# Fitting a minibinder to a HEPN domain-containing protein

A histidine sat at one end of the binding site, with a tyrosine and a pair of tryptophans from the binder gathered around it. It belonged to the target, a HEPN domain-containing protein, of which the sequence below may be just one domain. The starting binder was a 63-residue miniprotein with two helices joined by a long, acidic, proline-rich loop.

Target sequence: MTKEADQLLEKAGRAIRAATALLADDDADFAASRAYYAMFYCVQALLIEKGLRFSKHSGAIGAFGAHFAKTGDLDPRYHRWLLDAFDKRQIGDYGIDAVLTQDEVREMIERADILLAETARYLTAPEGD

Starting binder sequence: MSDEELYWALWEILQAVMEQAPPPPDPDEEPEEEPEPPPGSFFSEEQAQILQRILRRAMLRIQ

Backbone model:
């Protein structure tokens, strides 16, 4: 695992802790944003280890799908989780959903924590599997 | 078509729509200035955002 990927995973861990604190302070919108970015940092770490970089979220999410989720290298449901988190962080921009609930954001944080653990395990696993 | 196959088919469509009309950045993110929309876009920006929401919600309901 490169230094840059390791730094991204550390950043994801900090984002999860920030999301947890924001949710406890009843800042669900900000907590959701941090939970999404924790997941996105995991995706960036995976892509960097394949020598890939994307300036747009859609490109990174697509590459995660193509290189990790569709292949089964990581559970395909993580792409669904990432897309759900992407949707929820834009709640204020949609105008069709009311407000994120505490339970919805708690689930986002739990999913981000699972993805971080799985990404760290995947990137520290022996090569050739 | 299996649910997994449907999910990935809808993702391909959603990604294409997102590339034509990217979603707005997170409010606490400092985005770079975005390029102007392509002149030949089939949808208004509002229509494209609505289509993206419809596709995302359809995908998330599959499982």

All structures and binding effects here are model predictions, and experiments might show something different.

That histidine was His79, and the binder residues around it were Tyr7, Trp8 and Trp11, all on the first helix. Further along, the binder's Leu14 lay against the target's Leu83, which also met Arg56 and Met59 from the second helix. The loop reached across to the target's Tyr37 and Arg89.

In each round, a script made one or more mutations in the template, meaning the best design so far, and the variant was compared with it. Mutations always refer to the binder.

## The two helices and the target's His79, Arg80 and Leu83

Round 1 combined Tyr7Thr + Pro24Leu + Leu60Tyr and gave a much poorer predicted binder. In the template, Tyr7 hydrogen-bonded to the target's His79 and to the backbone of Arg80, and lay against both residues. Leu60 rested on the target's Arg80 and Asp84, with a backbone hydrogen bond to Arg80, while Pro24 only grazed the surface. The variant could not be placed reliably on the target. Threonine keeps a hydroxyl but lacks tyrosine's ring and reach, making it a plausible cause, though any of the mutations could have contributed.

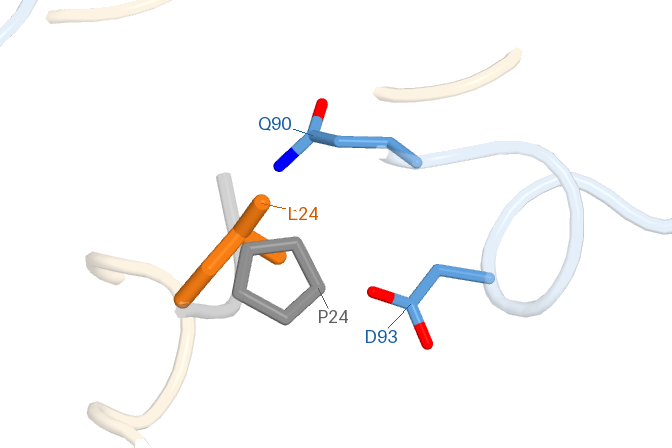
Pro24Leu near the target's Gln90 and Asp93, with the variant laid onto the template's pose, the old side chain in gray, the new one in orange and target residues in blue. Here and below, any dashes link polar atoms that lie close in one sampled model; a bond that most other predictions lack is treated as absent in the text.

In round 2, Glu12Asp + Pro23Tyr + Leu60Tyr made a comparable predicted binder, and the template stayed. Position 12 had no lasting contact with either acid. Tyr23 gave up the proline's contact with the target's Phe86, Tyr60 lost the leucine's hold on Arg80 and Asp84, and the binder's Arg56 slipped off Leu83. These contacts were apparently dispensable in this variant, which suggested that Leu60Tyr alone did not account for round 1.

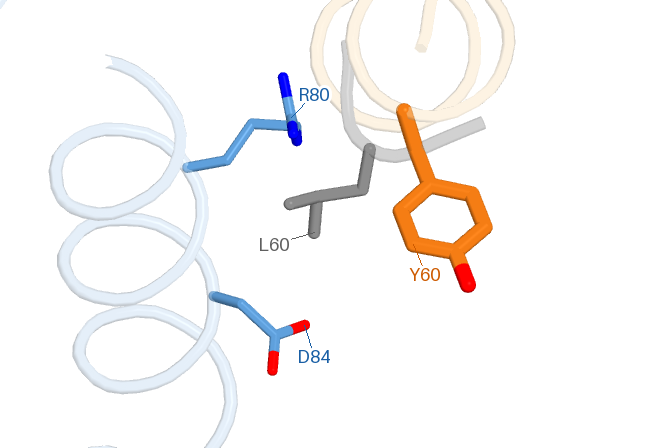
Leu60Tyr beside the target's Arg80 and Asp84.

Leu14Phe + Gln15Tyr + Met59Leu, in round 3, produced a poorer predicted binder. Leu14 and Met59 had both pressed against the target's Leu83, and Gln15 had hydrogen-bonded to the backbone of Ser58. No dependable arrangement emerged for the variant. The new rings may have crowded the first helix where it ran close to the target, or the branched leucine may have fitted less well than a flexible methionine.

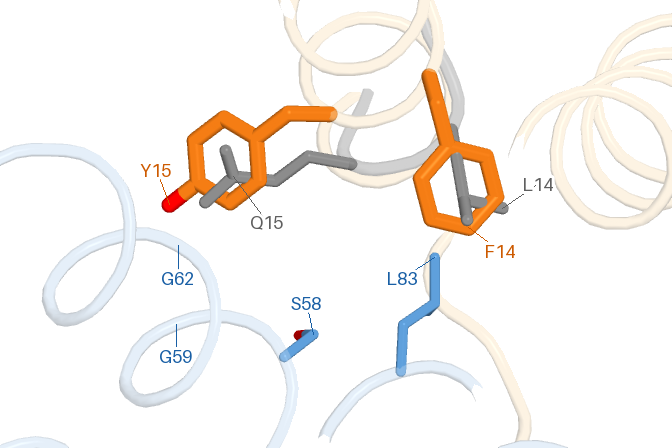
Gln15Tyr and Leu14Phe with the target's Ser58, Gly59, Gly62 and Leu83.

## The loop and its neighbours

Round 4 brought Met18Lys + Asp26Arg + Leu60Asn, and the result was a poorer predicted binder with an uncertain position on the target. Met18 had lain against the target's Ser58 and Phe86, and Asp26 had leaned on Tyr37 while forming a salt bridge with Arg89. An arginine at 26 would face a like charge, a lysine at 18 would bring charge to a partly greasy contact, and asparagine would offer less nonpolar surface than Leu60. Each was a reasonable suspect.

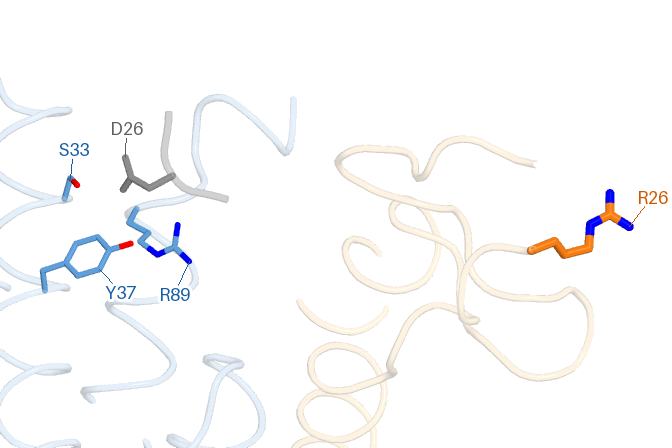
Asp26Arg, laid onto the template's pose, near the target's Ser33, Tyr37 and Arg89.

Asp26Pro came alone in round 5 and was a poorer predicted binder. Proline cannot pair with the target's Arg89, and it also restricts the backbone. The variant had no well-defined binding mode, so the lost charge and the altered loop could not be told apart, but this template evidently favored the aspartate.

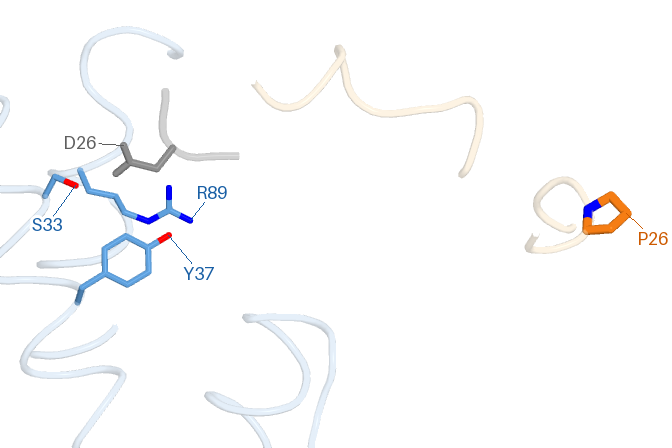
Asp26Pro, laid onto the template's pose, with the target's Ser33, Tyr37 and Arg89.

With Gln15Met + Glu29Asp + Ile50Val, round 6 yielded a poorer predicted binder whose placement was unresolved. Glu29 had only brushed the target's His57, and Ile50, in the second helix, had no regular partner on the target. Gln15 had the clearest role, since its amide could hydrogen-bond to the Ser58 backbone in a way that methionine's side chain cannot. That loss may have mattered, although trimming Ile50 could also have affected the binder's own fold.

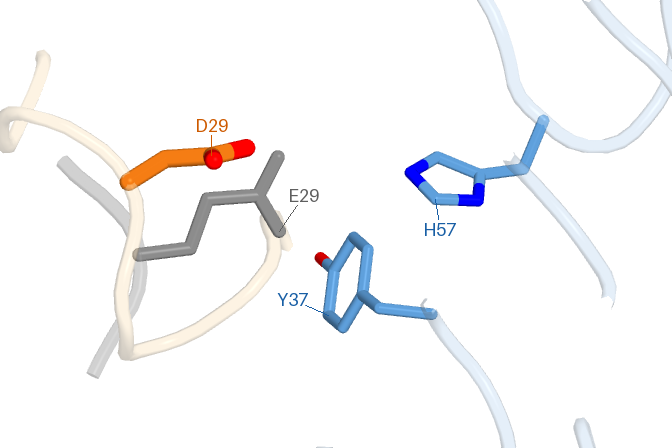
Glu29Asp, laid onto the template's pose, near the target's Tyr37 and His57.

## The face from His79 to Asp87

Round 7 introduced Asp28Lys + Arg53Lys + Arg56Ala, making a poorer predicted binder that could not be positioned with any certainty. Asp28 had been at the fringe of the target's Arg34, and Arg53 had no persistent contact. Arg56 had stretched over the target's Leu83 and Asp87 and formed a salt bridge with the latter. Alanine would remove both the charge and most of the packing surface, and this combination could not show whether either loss was responsible.

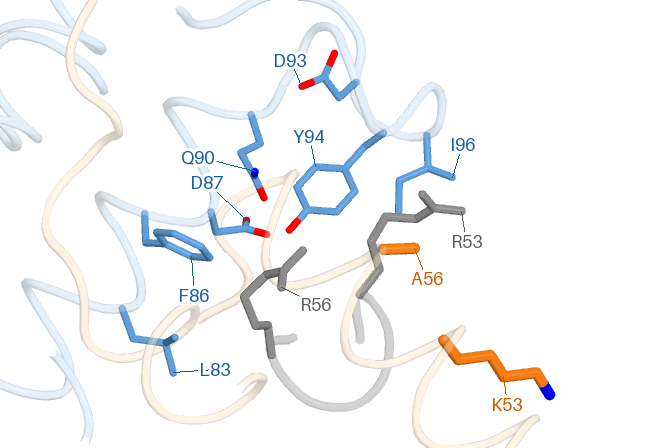
Arg56Ala and Arg53Lys, laid onto the template's pose, facing the target's Leu83, Phe86, Asp87, Gln90 and Tyr94.

Round 8 changed only Tyr7Leu, which left a much poorer predicted binder with no reliable fit to the target. Leucine is hydrophobic, but it has neither a flat ring to lay against the target's His79 and Arg80 nor a hydroxyl to hydrogen-bond there. Nonpolar bulk alone was apparently not enough. This single mutation also made Tyr7Thr a stronger suspect for round 1.

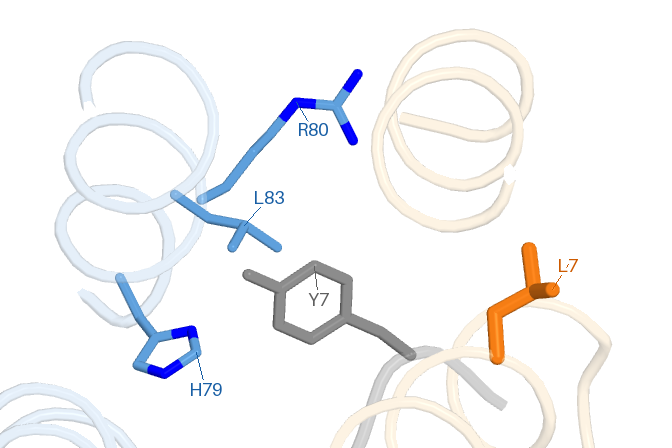
Tyr7Leu, laid onto the template's pose, beside the target's His79, Arg80 and Leu83.

Glu29Lys + Leu60Ser + Ile62Glu followed in round 9 and gave a poorer predicted binder, again without a settled pose. Glu29 and Ile62 had made only glancing contact, with the target's His57 and Arg80 respectively. Serine would cover less of Arg80 and Asp84 than Leu60 did. However, round 2 had tolerated the loss of those contacts, so they did not readily explain the outcome.

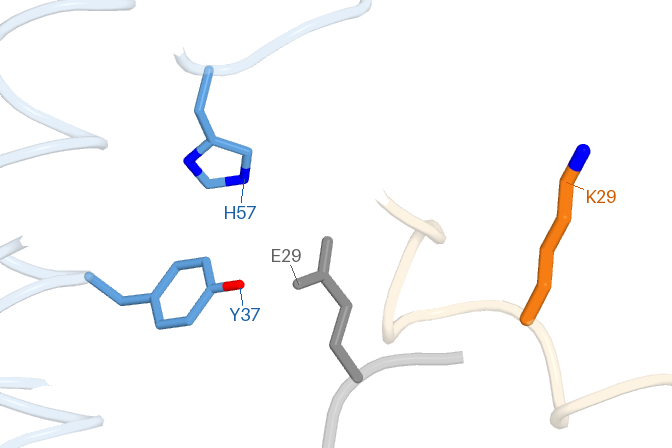
Glu29Lys, laid onto the template's pose, near the target's Tyr37 and His57.

## The binder's tail and second helix

Gln63Pro, in round 10, was neither a better nor a poorer predicted binder. This residue at the binder's C-terminus skimmed the target's Arg80 both before and after the mutation. With no helix to continue beyond it, a proline there probably had little to disturb.

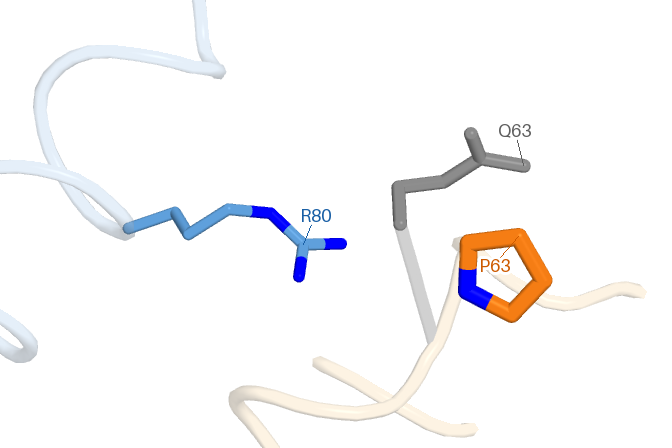
Gln63Pro beside the target's Arg80.

In round 11, Ser44Thr made an essentially equivalent predicted binder. The position lay in the loop just ahead of the second helix, and neither residue engaged the target consistently. The added methyl group seemed to make no difference, and the starting design remained the template.

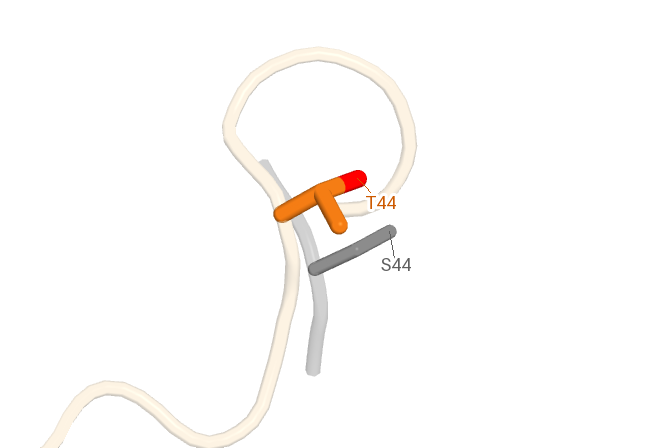
Ser44Thr, with no target residue close enough to be drawn.

Round 12 tested Arg56Ile, and the variant was a much better predicted binder. It became the new template. Isoleucine kept the arginine's packing against the target's Leu83 and Asp87 but gave up its salt bridge. The binder shifted on the target, and Arg53, about a helical turn away, took over the pairing with Asp87.

A likely reading is that a compact, nonpolar side chain suited Leu83 better than a long, charged one, while a neighbour could still satisfy the acid. That would also fit round 7, where alanine offered little to pack with.

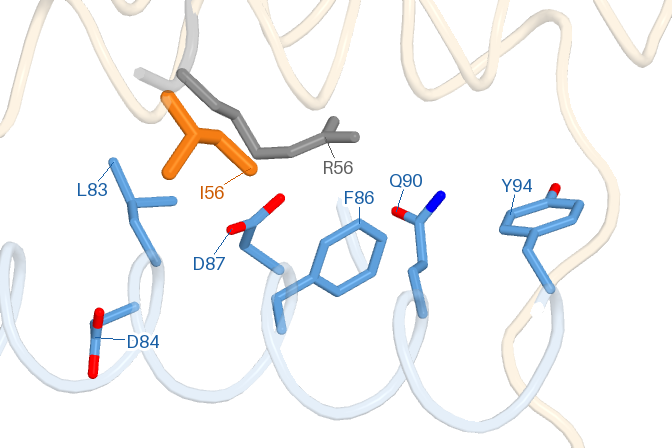
Arg56Ile among the target's Leu83, Asp84, Phe86, Asp87, Gln90 and Tyr94.

## The rim around Gln90 and Tyr94

Gln49Arg, in round 13, gave a predicted binder on a par with the new template and was not kept. Gln49, on the second helix, had both rested on and hydrogen-bonded to the target's Tyr94, whereas arginine only rested on it. In the loop, Pro23 gained contact with the target's His57, and Pro24 with Asp93 and Tyr94, but Tyr7 lost its hydrogen bond to the Arg80 backbone. The gains and losses may have cancelled.

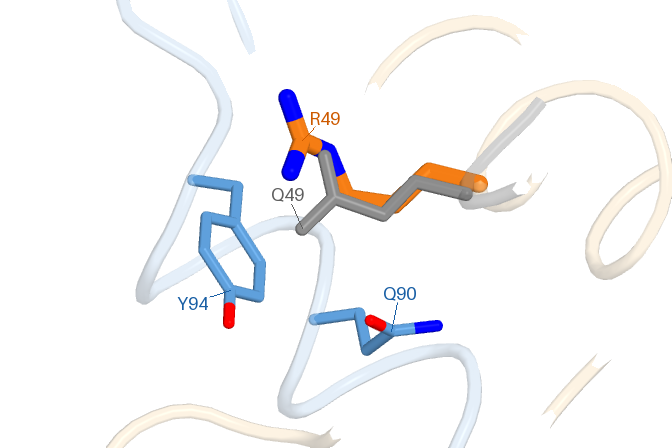
Gln49Arg beside the target's Gln90 and Tyr94.

Round 14 combined Asp26Pro + Glu29Leu + Gln52Met for a similar predicted binder, leaving the template in place. In the shifted pose, Asp26 had lain against the target's Tyr37, hydrogen-bonding to it through the backbone and also to Tyr41. Proline lost all of this, and Gln49 came off Tyr94. Position 29 stayed clear of the target, and position 52 remained in marginal contact with Phe86 and Gln90.

Asp26Pro had been costly in round 5, when the aspartate paired with Arg89. The new pose may have depended less on it, or the accompanying mutations may have compensated.

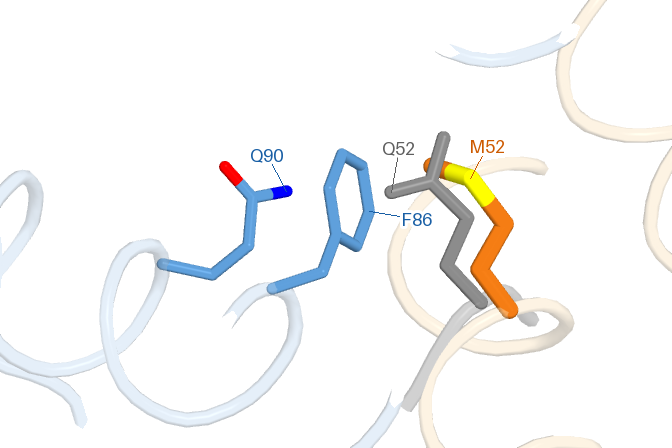
Gln52Met near the target's Phe86 and Gln90.

## Position 7 and the target's His79

Round 15 made the single mutation Tyr7Gln and produced a much poorer predicted binder, for which no convincing pose was found. Glutamine can form hydrogen bonds, but it lacks the broad ring that Tyr7 set against the target's His79 and Arg80. Taken with the leucine result, this suggested that the site favored shape and polar chemistry together.

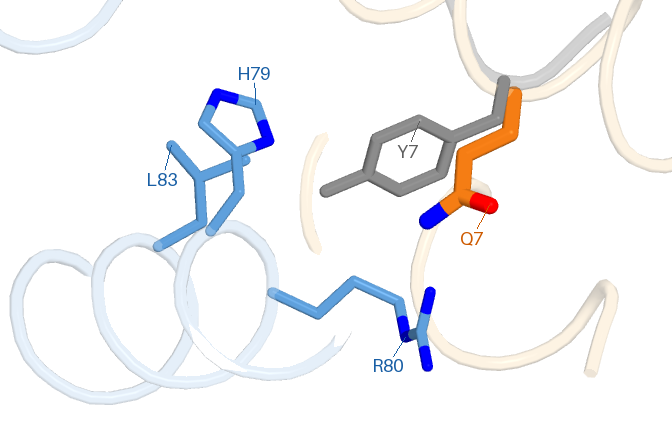
Tyr7Gln with the target's His79, Arg80 and Leu83.

In round 16, Tyr7His + Asp26Ser + Asp28Thr resulted in a poorer predicted binder. His7 kept a hydrogen bond to the target's His79 and still lay against Arg80, but it lost the packing on His79 and the bond to the Arg80 backbone. Ser26 let go of Tyr37 and Tyr41, and Thr28 lost the aspartate's faint contact with Tyr41. The binder's Glu19 newly touched and hydrogen-bonded to Ser58.

The drop was smaller than with leucine or glutamine, as might be expected if a polar ring partly stood in for tyrosine. The loop mutations kept this from being a clean comparison.

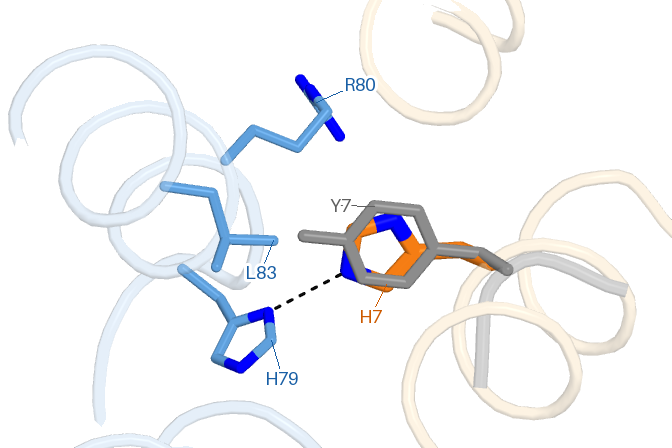
Tyr7His beside the target's His79, Arg80 and Leu83.

## The Lys56 and Asp87 edges

Pro23Asp + Gln49Arg + Arg53His, in round 17, gave a better predicted binder, and all three mutations entered the template. Pro23 had only just reached the target's His57. Asp23 nestled against Lys56 and His57, forming a salt bridge with the lysine and a hydrogen bond to the histidine's backbone. Nearby, the backbone of the binder's Ala21 also bonded to Lys56.

On the second helix, Arg49 lay along the target's Gln90 and Tyr94, without the glutamine's hydrogen bond. His53 traded the arginine's salt bridge to Asp87 and contact with Ile91 for a hydrogen bond and packing with Asp87. Leu60 also regained its backbone hydrogen bond to Arg80.

An acid beside the target's lysine is an attractive explanation, especially as Gln49Arg alone had changed little. Still, neither Pro23Asp nor Arg53His was tested separately, so the gain belonged to the combination.

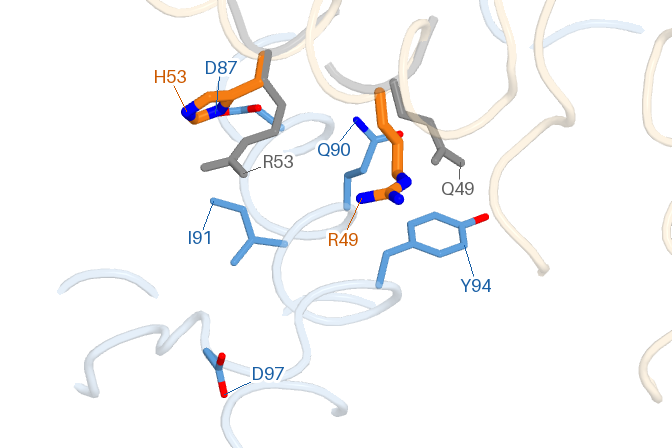
Arg53His and Gln49Arg with the target's Asp87, Gln90, Ile91, Tyr94 and Asp97.

## What the target wants from a binder

The best design overall came from round 17 and carried Pro23Asp + Gln49Arg + Arg53His + Arg56Ile. It was a much better predicted binder than the starting design, with a confidently modelled interface.

Final binder sequence: MSDEELYWALWEILQAVMEQAPDPPDPDEEPEEEPEPPPGSFFSEEQARILQHILIRAMLRIQ

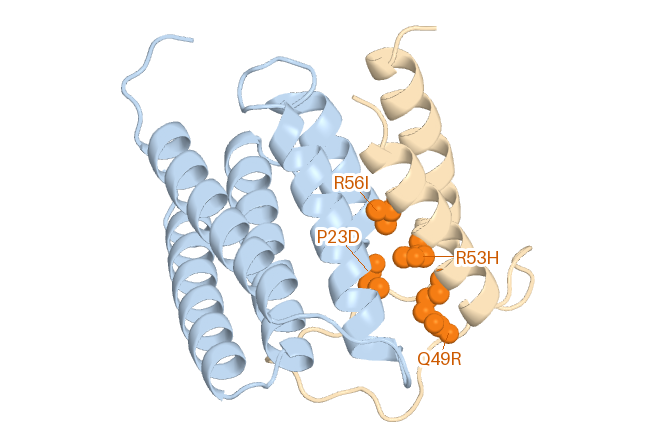
The whole final complex, with the target in pale blue, the binder in pale orange and the side chains that differ from the start as orange spheres.

The predictions most clearly favored tyrosine at binder position 7, with a ring and a hydroxyl for the target's His79 and Arg80, and a compact hydrophobic residue such as isoleucine at 56, against Leu83. Around these, Trp8 and Trp11 covered the target's surface from Ile61 to Lys70 along with His79, Leu14 and Met59 met Leu83, and Met18 met Phe86. The tryptophans were never mutated and the others changed only in combinations, so their support came mainly from the modelled contacts.

At the edges, the favored design used polar partners: Gln15 for the target's Ser58 backbone, an acid at 23 for Lys56, and a hydrogen-bonding residue at 53 for Asp87. Its loop also laid Pro24, Asp26 and Pro27 along the target's Tyr37 side and paired Asp28 with Arg34. Positions 44 and 63 tolerated the changes tried.

The predictions argued most strongly against replacing Tyr7, whether with a purely nonpolar or a flexible polar side chain. More tentatively, they disfavored alanine at 56, losing the amide at 15, small polar residues at 60 and positive charges in the acidic stretch of the loop, each seen only alongside other mutations. They also suggested that a salt bridge need not be preserved where a nonpolar side chain fits better and a neighbour can take over the charge pairing.